Designing a minibinder for a C_GCAxxG_C_C family redox protein

The target is a C_GCAxxG_C_C family redox protein from Coriobacteriia, or possibly one domain of it. The site is made mostly of loops, with a few neighboring helical residues. Every structure and outcome here is computed, and none comes from a binding measurement.

Target sequence: MDREALAARALELHGCNCNCAQSVACSLAPFVGADEDVCFHAAEGFGAGMGGLTETCGALSGGIMILGFAMSNGIDEPTNKAATYRLVRQLLERFREQNGSTTCADLKGATTGTPLRSCNGCIEDALAITADLLEEHHLATCST

Starting binder, 64 residues: NEKLEEFLQAKARFRLRLIVEFAEQGGLGSDEAYAEFFAEVNAELDEEEREFRRENGIPPPDAQ

Folding the sequences together gives this model.
């Protein structure tokens, strides 16, 4: 995957009124065969730490959604959730190791008055780690 | 100090509410806009904390 182009697209979306979750999920959607507009709708409620900053960073939620599309065998074969959970844990652990928290409020500085990472930084980091996981596991489709 | 701890918890909760309102207005899409907003919020809240400390005989956070 072209990482520079991927990051530029996600940040462009964020600057055009997409939330963090929409920005990550919509930019990665083509690489996992997901419909971009479906990702936009499904991700909307995950922005701003699930609306009130108290929960998971929206950029991570967007990455988690993409891992679900990449890993799931679908509703007719509901047998792969353990493998999906392992990748989700790796995304969160790598993000937490890098930034010190996975909670929106902590990252934005609400709890201490000192931000841990900017919103665009969180998007870049979640996007890069999700893309790493997709490539390490041969889950990204060759898009032209 | 229990009074100070309660004040700091209320300060954090109020800061969180202001950030949620900023997010609802679409403000999180620009790192620069957020940084300016956050600096203004903290300046006001830090002034309120200084007044609280003065009124309660508690030293400033960076007392020498």
């Amino acid at each position: 995957m072209d990482r520079e182009a991927l990051a530029a697209r996600a940040l462009e979306l964020h600057g055009c009124n997409c939330n963090c979750a929409q920005s990550v999920a919509c930019s990665l959607a083509p690489f996992v065969g997901a419909d971009e507009d479906v990702c936009f709708h499904a991700a909307e409620g995950f922005g701003a730490g699930m609306g009130g900053l108290t929960e998971t960073c929206g950029a991570l939620s967007g990455g988690i959604m993409i891992l679900g599309f990449a890993m799931s065998n679908g509703i007719d074969e509901p047998t792969n959730k353990a493998a999906t959970y392992r990748l989700v844990r790796q995304l969160l652990e790598r993000f937490r190791e890098q930034n010190g928290s996975t909670t929106c409020a902590d990252l934005k500085g609400a709890t201490t008055g000192t931000p841990l990472r900017s919103c665009n930084g969180c998007i870049e980091d979640a996007l890069a780690i999700t893309a790493d996981l997709l490539e390490e596991h041969h889950l990204a489709t060759c898009s032209t | 100090n229990e009074k100070l701890e309660e004040f700091l918890q209320a300060k954090a909760r109020f800061r969180l509410r202001l950030i949620v309102e900023f997010a609802e207005q679409g403000g999180l899409g620009s790192d620069e806009a957020y940084a300016e907003f956050f600096a203004e919020v903290n300046a006001e809240l830090d002034e309120e904390e200084r007044e609280f400390r003065r009124e309660n005989g508690i030293p400033p956070p960076d007392a020498q």

The binder meets the site with its first helix (Arg15, Leu16, Ile19, Val20), a connecting loop (Leu28, Gly29) and its second helix (Asp31, Tyr34, Phe38, Asn42). Each design makes one mutation in the best binder so far, called the parent sequence, and is compared with it.

Gly29, in the binder's loop, only grazes target His14 and Gly15. What is Gly29→Trp likely to do to binding? Likely diminish it. The tryptophan rests on target His14 and makes a backbone hydrogen bond to it, and binder Asp31 gains a bond to target Asn120. However, binder Leu28 leaves target Cys119, suggesting that the bulky ring fits at its neighbor's expense.

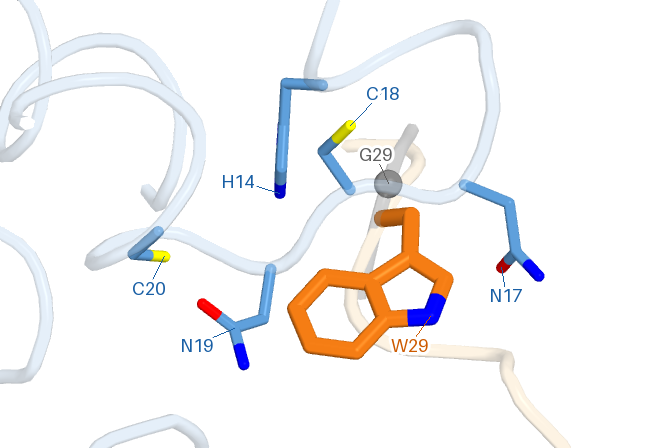
Gly29→Trp beside target His14, Asn17 and Cys18, with the old residue gray, the new one orange and the target's residues blue. Only one of the repeated predictions is pictured each time, with dashes for its possible hydrogen bonds; the discussion ignores those that don't recur across predictions.

Leu28, in the same loop, sits against target Cys119. Does Leu28→Arg make the binder bind better? No, it is predicted to bind far worse. The arginine hydrogen-bonds to the backbone of target Gly15 and gives up Cys119. A charged group probably cannot stand in for that nonpolar contact.

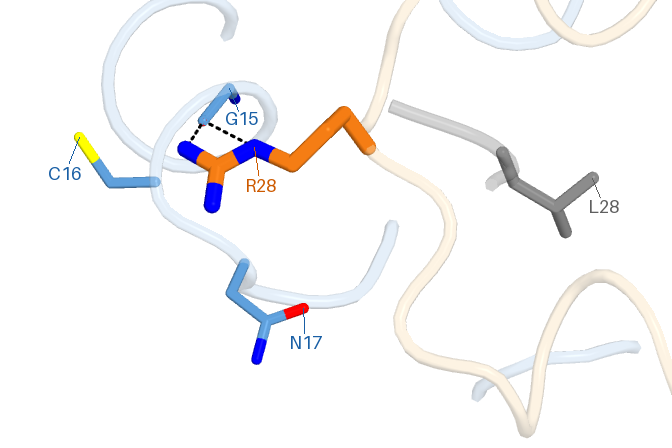
Leu28→Arg near target Gly15, Cys16 and Asn17, with the old binder laid onto the new pose.

Leu16, on the first helix, touches target Leu53 and Ala110. Is binding lost with Leu16→Pro? Yes, predicted binding declines sharply. Proline keeps only Ala110, and binder Arg15 loses its bond to target Gly109, though binder Asp31 gains packing against target Ser118. Proline lacks the backbone NH that a helix uses, so it may distort this stretch as well as shrink the contact.

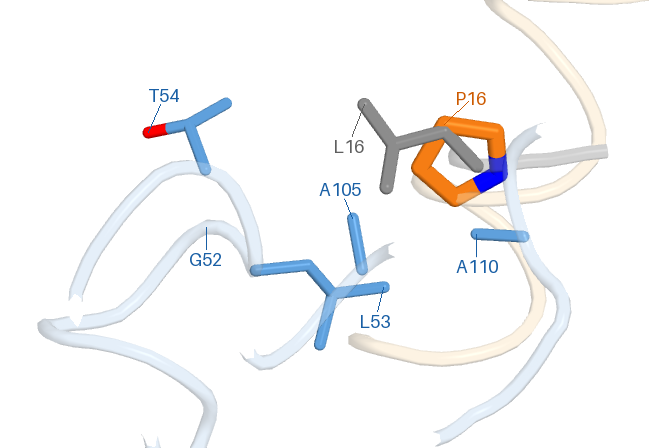
Leu16→Pro with target Gly52, Leu53 and Ala110.

Asp31, on the second helix, hydrogen-bonds to target Ser118 and the backbone of Asn120, and also leans on Asn120. Would Asp31→Phe be preferred over the parent sequence? No, the parent is predicted to bind far better. The variant cannot be placed reliably on the target. Presumably a large ring that cannot make those bonds is ill suited to this polar spot.

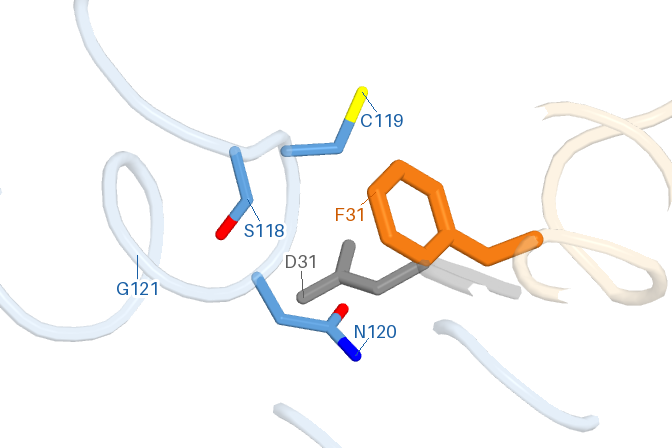
Asp31→Phe laid onto the parent's pose, beside target Ser118, Cys119 and Asn120.

Ile19, on the first helix, lies against target Leu53 and Ala110. What is Ile19→Phe likely to do to binding? Likely diminish it greatly. No dependable binding arrangement emerges. Both side chains are hydrophobic, so the trouble is probably size or shape, with a flat ring failing to fit where a compact, branched chain does.

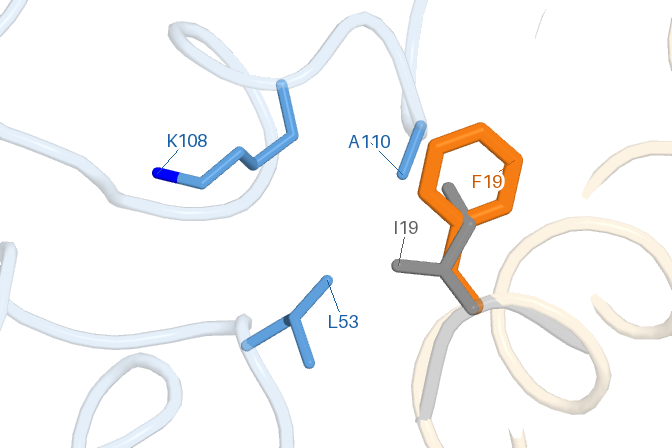
Ile19→Phe with target Leu53, Lys108 and Ala110.

Phe38, on the second helix, covers target Gly109, Gly113 and Pro115. Does Phe38→Gln improve binding? No, predicted binding stays about the same, and the parent is kept. Glutamine trades the packing for hydrogen bonds to the backbone of target Lys108 and Gly109. Binder Arg15 moves its bonds from target Gly109 and Ala110 to Thr111, which binder Ala12 now touches too, while binder Leu16 loses target Leu53. The gains and losses appear to cancel.

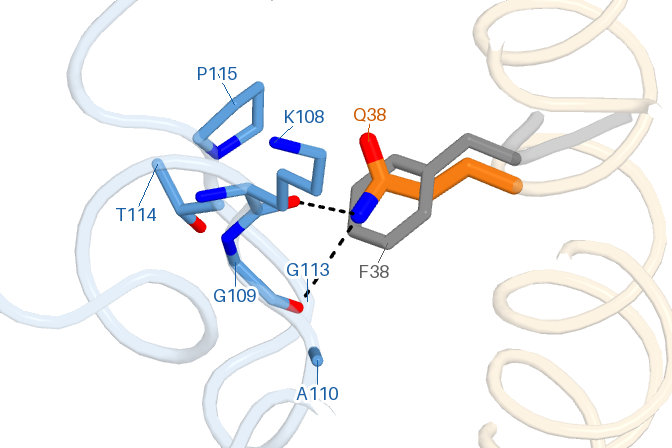
Phe38→Gln with target Lys108, Gly109, Gly113 and Pro115.

Arg15, on the first helix, hydrogen-bonds to the backbone of target Gly109 and Ala110 and rests on the latter. Is binding lost with Arg15→Lys? Yes, predicted binding falls steeply, and the binder's position becomes uncertain. Lysine keeps the positive charge, so what seems to matter is arginine's reach and its broad guanidinium group, which can serve several backbone carbonyls at once.

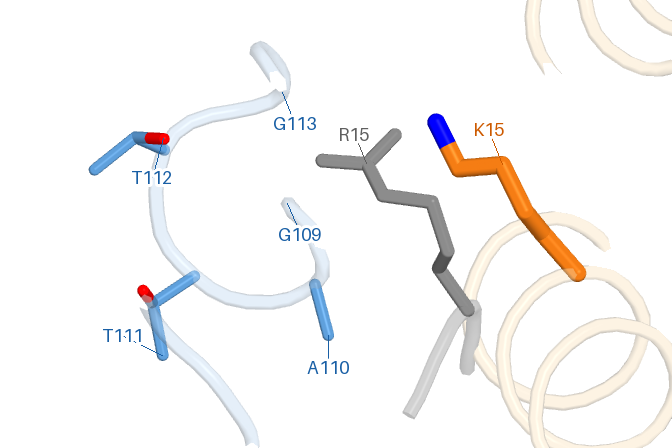
Arg15→Lys beside the target loop from Gly109 to Gly113.

Val20, on the first helix, contacts target Gly52 and Leu53. Would Val20→Tyr be preferred for engaging the target? No, the parent sequence is expected to bind better. Tyrosine keeps Gly52 but loses Leu53, perhaps because its rigid ring cannot settle against this loop as valine does.

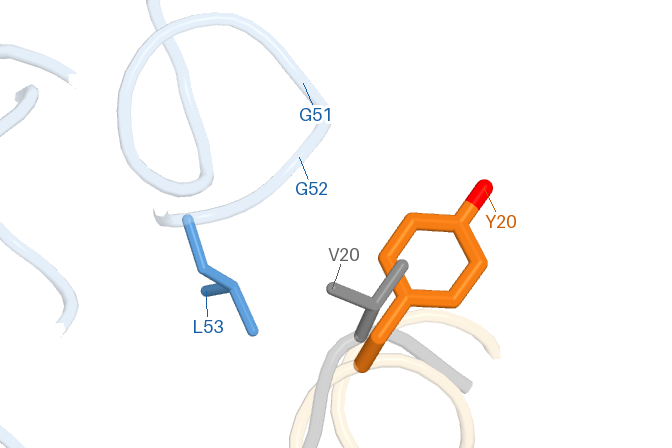
Val20→Tyr with target Gly51, Gly52 and Leu53.

Back in the binder's loop, Gly29 skims target His14 and Gly15. What is Gly29→Ser likely to do to binding? Likely nothing, so glycine stays. Serine brushes the same residues and target Asn17. It seems small enough to be tolerated but too short to make a firm contact.

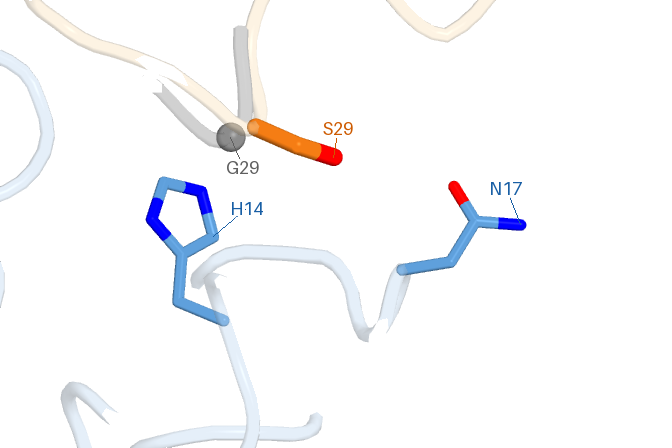
Gly29→Ser with target His14 and Asn17.

Next door, Leu28 has target Cys119 as its partner. Does Leu28→Met make the binder bind better? No, modelled binding is about the same, and leucine stays. Methionine retains Cys119 and also reaches target Lys108. Set beside the arginine result, this suggests that the position needs a nonpolar chain but allows some freedom of shape.

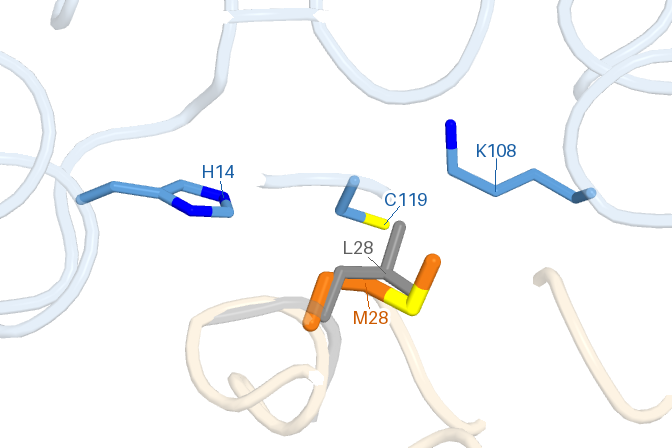
Leu28→Met with target His14, Lys108 and Cys119.

Tyr34, on the second helix, lies along target Lys108 and hydrogen-bonds to its backbone. Is binding lost with Tyr34→Glu? Yes, a large decline is predicted, with no trustworthy model of the complex. An acid might look like a natural partner for lysine, but glutamate probably cannot replace the ring's packing surface or a hydroxyl able to donate a hydrogen bond.

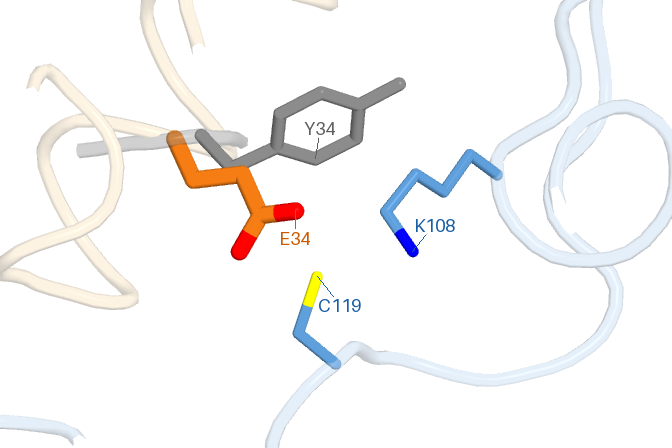
Tyr34→Glu laid onto the parent's pose, beside target Lys108 and Cys119.

Binder Asp31 holds target Ser118 and Asn120 through hydrogen bonds. Would Asp31→Ala be preferred over the parent sequence? No, the parent is expected to bind much better. The variant finds no well-defined place on the target. Alanine is too small to crowd the site, which points to the loss of the carboxylate as the cause.

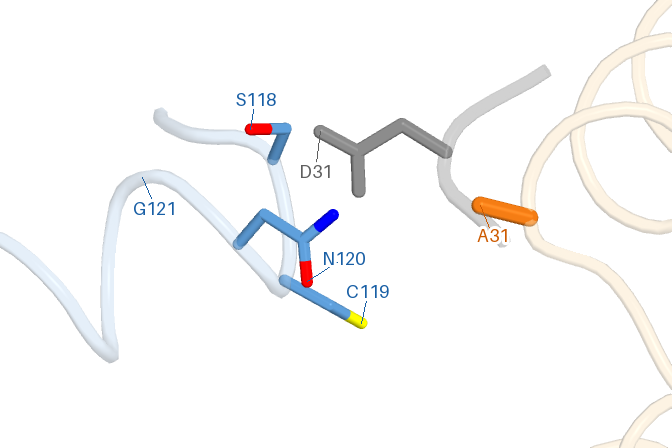
Asp31→Ala laid onto the parent's pose, beside target Ser118, Cys119 and Asn120.

The ring of binder Phe38 spans target Gly109, Gly113 and Pro115. What is Phe38→Leu likely to do to binding? Likely enhance it, and this design becomes the parent sequence. Leucine touches only Pro115, while binder Asn42 now packs against target Gly113. The smaller side chain may let the second helix settle more comfortably on the target loop, even though it touches less itself.

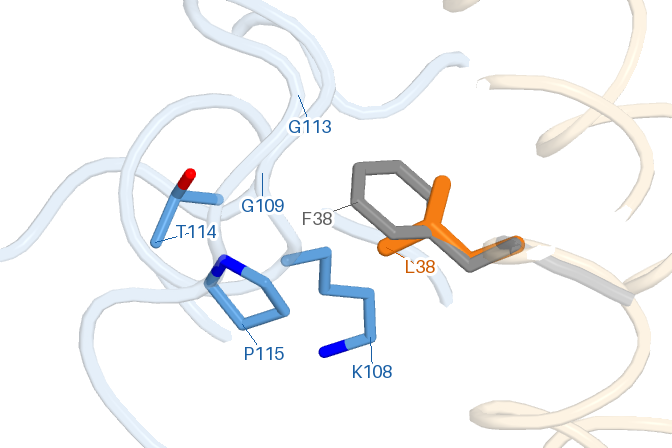
Phe38→Leu with target Gly109, Gly113 and Pro115.

With Leu38 in place, binder Asp31 still bonds to target Ser118 and Asn120. Does Asp31→Ile improve binding? No, predicted binding is far worse. Isoleucine rests on Asn120 without the hydrogen bonds, and binder Leu28 loses target Cys119. Small, medium and large nonpolar replacements all fare badly, so polar chemistry seems to be the requirement.

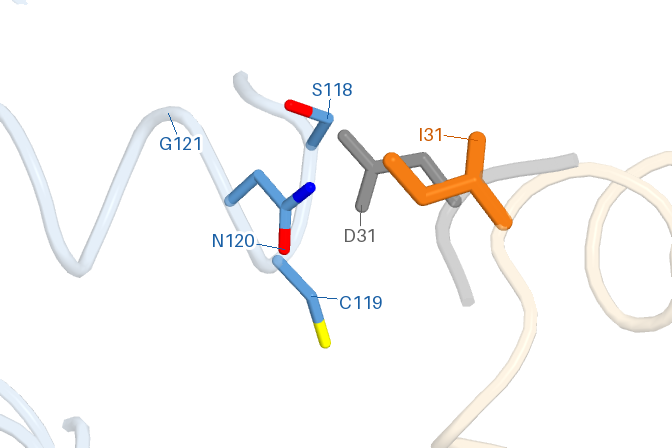
Asp31→Ile with target Ser118, Cys119 and Asn120.

In this parent, binder Arg15 bonds to the backbone of target Gly109 and Ala110 and lies against Ala110 and Gly113. Is binding lost with Arg15→Met? Yes, computed binding drops a long way, and no reliable placement is found. Methionine is long but has no side-chain donor, which supports the inference from lysine that the guanidinium group matters.

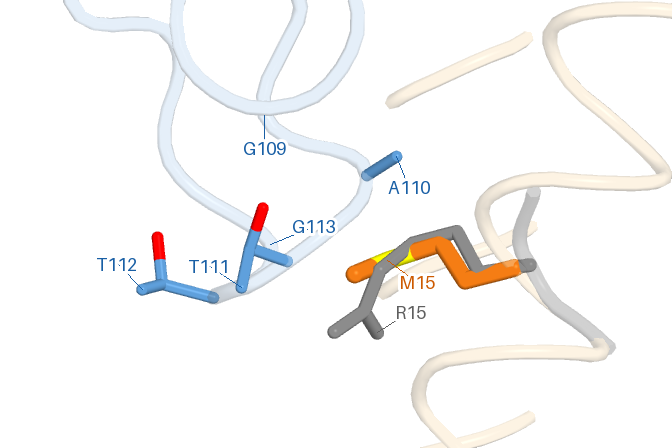
Arg15→Met laid onto the parent's pose, beside target Gly109 through Gly113.

Binder Gly29 remains in faint contact with target His14 and Gly15. Would Gly29→Ser be preferred now that the parent carries Leu38? No, neither is predicted to bind better, so the parent stands. Serine again only skims the surface. Binder Asp31 gains a hydrogen bond to target Asn120, which is apparently not enough to make a difference.

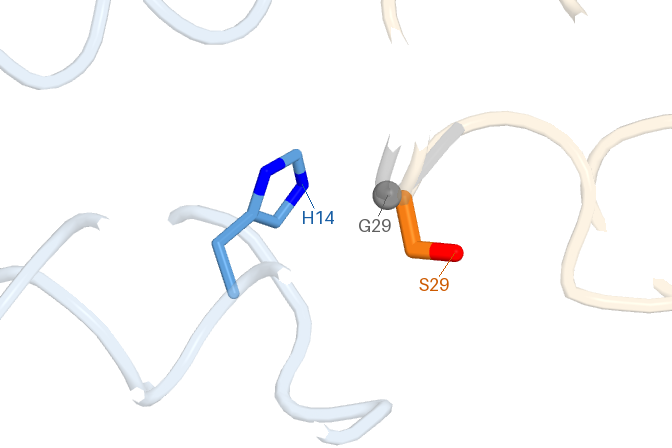
Gly29→Ser beside target His14.

From that same light touch on target His14 and Gly15, what is Gly29→Gln likely to do to binding? Likely enhance it, and Gln29 joins Leu38 in the parent sequence. Glutamine hydrogen-bonds to the backbone of target His14 and Cys18 and rests on Asn17. Binder Leu28 adds target Ala48, and binder Asp31 gains a bond to target Asn120. A slender polar chain seems to offer the reach that serine lacks without the bulk of tryptophan, although tryptophan was tried only on the earlier parent.

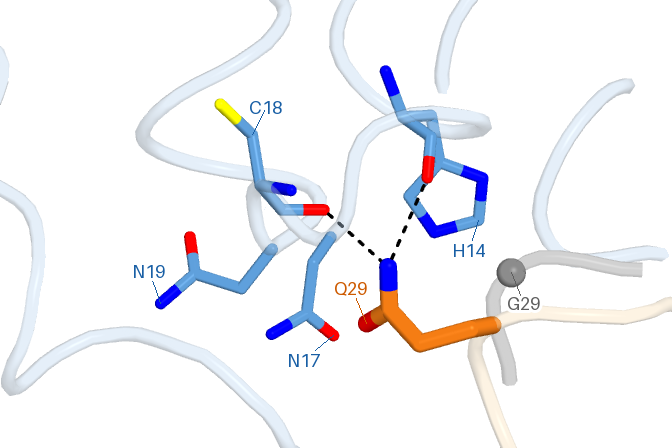
Gly29→Gln with target His14, Asn17, Cys18 and Asn19.

Val20, on the first helix, now touches only target Gly52. Does Val20→Arg make the binder bind better? No, predicted binding stays about the same, and valine is kept. Arginine bonds to the backbone of Gly52 and lies against both it and target Leu53. The contacts do not explain why this brings no gain, though ordering a long, flexible chain may offset the benefit.

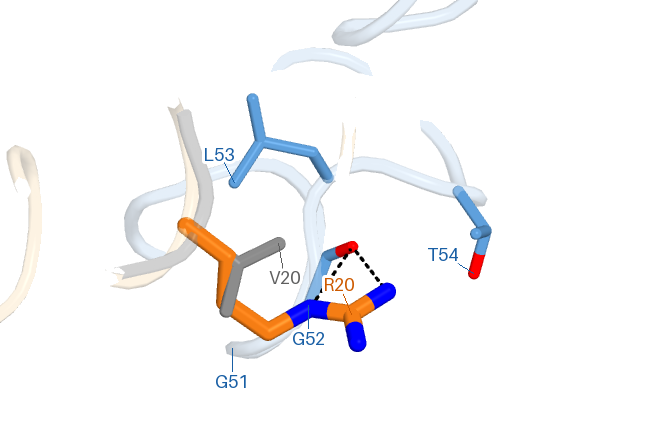
Val20→Arg with target Gly51, Gly52, Leu53 and Thr54.

The best design overall is Gly29→Gln + Phe38→Leu. It is predicted to bind better than the starting binder, and its interface is modelled with confidence.

Final sequence: NEKLEEFLQAKARFRLRLIVEFAEQGGLQSDEAYAEFLAEVNAELDEEEREFRRENGIPPPDAQ

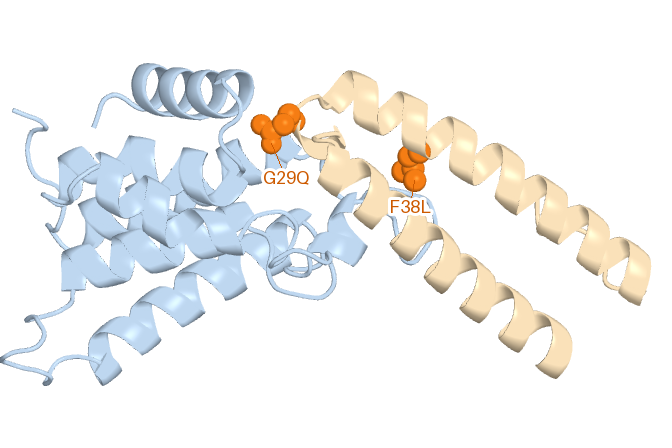
The whole final complex, with the target pale blue, the binder pale orange and the side chains from Gly29→Gln + Phe38→Leu as orange spheres.

The predictions favor a binder that hydrogen-bonds to this target's exposed backbone and surrounds those bonds with moderately sized nonpolar side chains. The main polar anchors are Arg15 for the target loop around Ala110, Asp31 for target Ser118 through Asn120, and Tyr34 for target Lys108. Every replacement tried at these positions greatly weakens predicted binding, even lysine for arginine. Glutamine at binder position 29 adds bonds to target His14 and Cys18. Binder Asn42 bonds to target Gly113, but its importance is untested.

For packing, the predictions favor Leu16 and Ile19 against target Leu53 and Ala110, leucine or methionine at position 28 against target Cys119, and leucine at position 38 against target Pro115. Position 20 accepts valine or arginine. They argue against proline at position 16, arginine at 28, glutamate at 34, nonpolar residues at 31, and the large aromatic rings tried at 19, 20 and 29.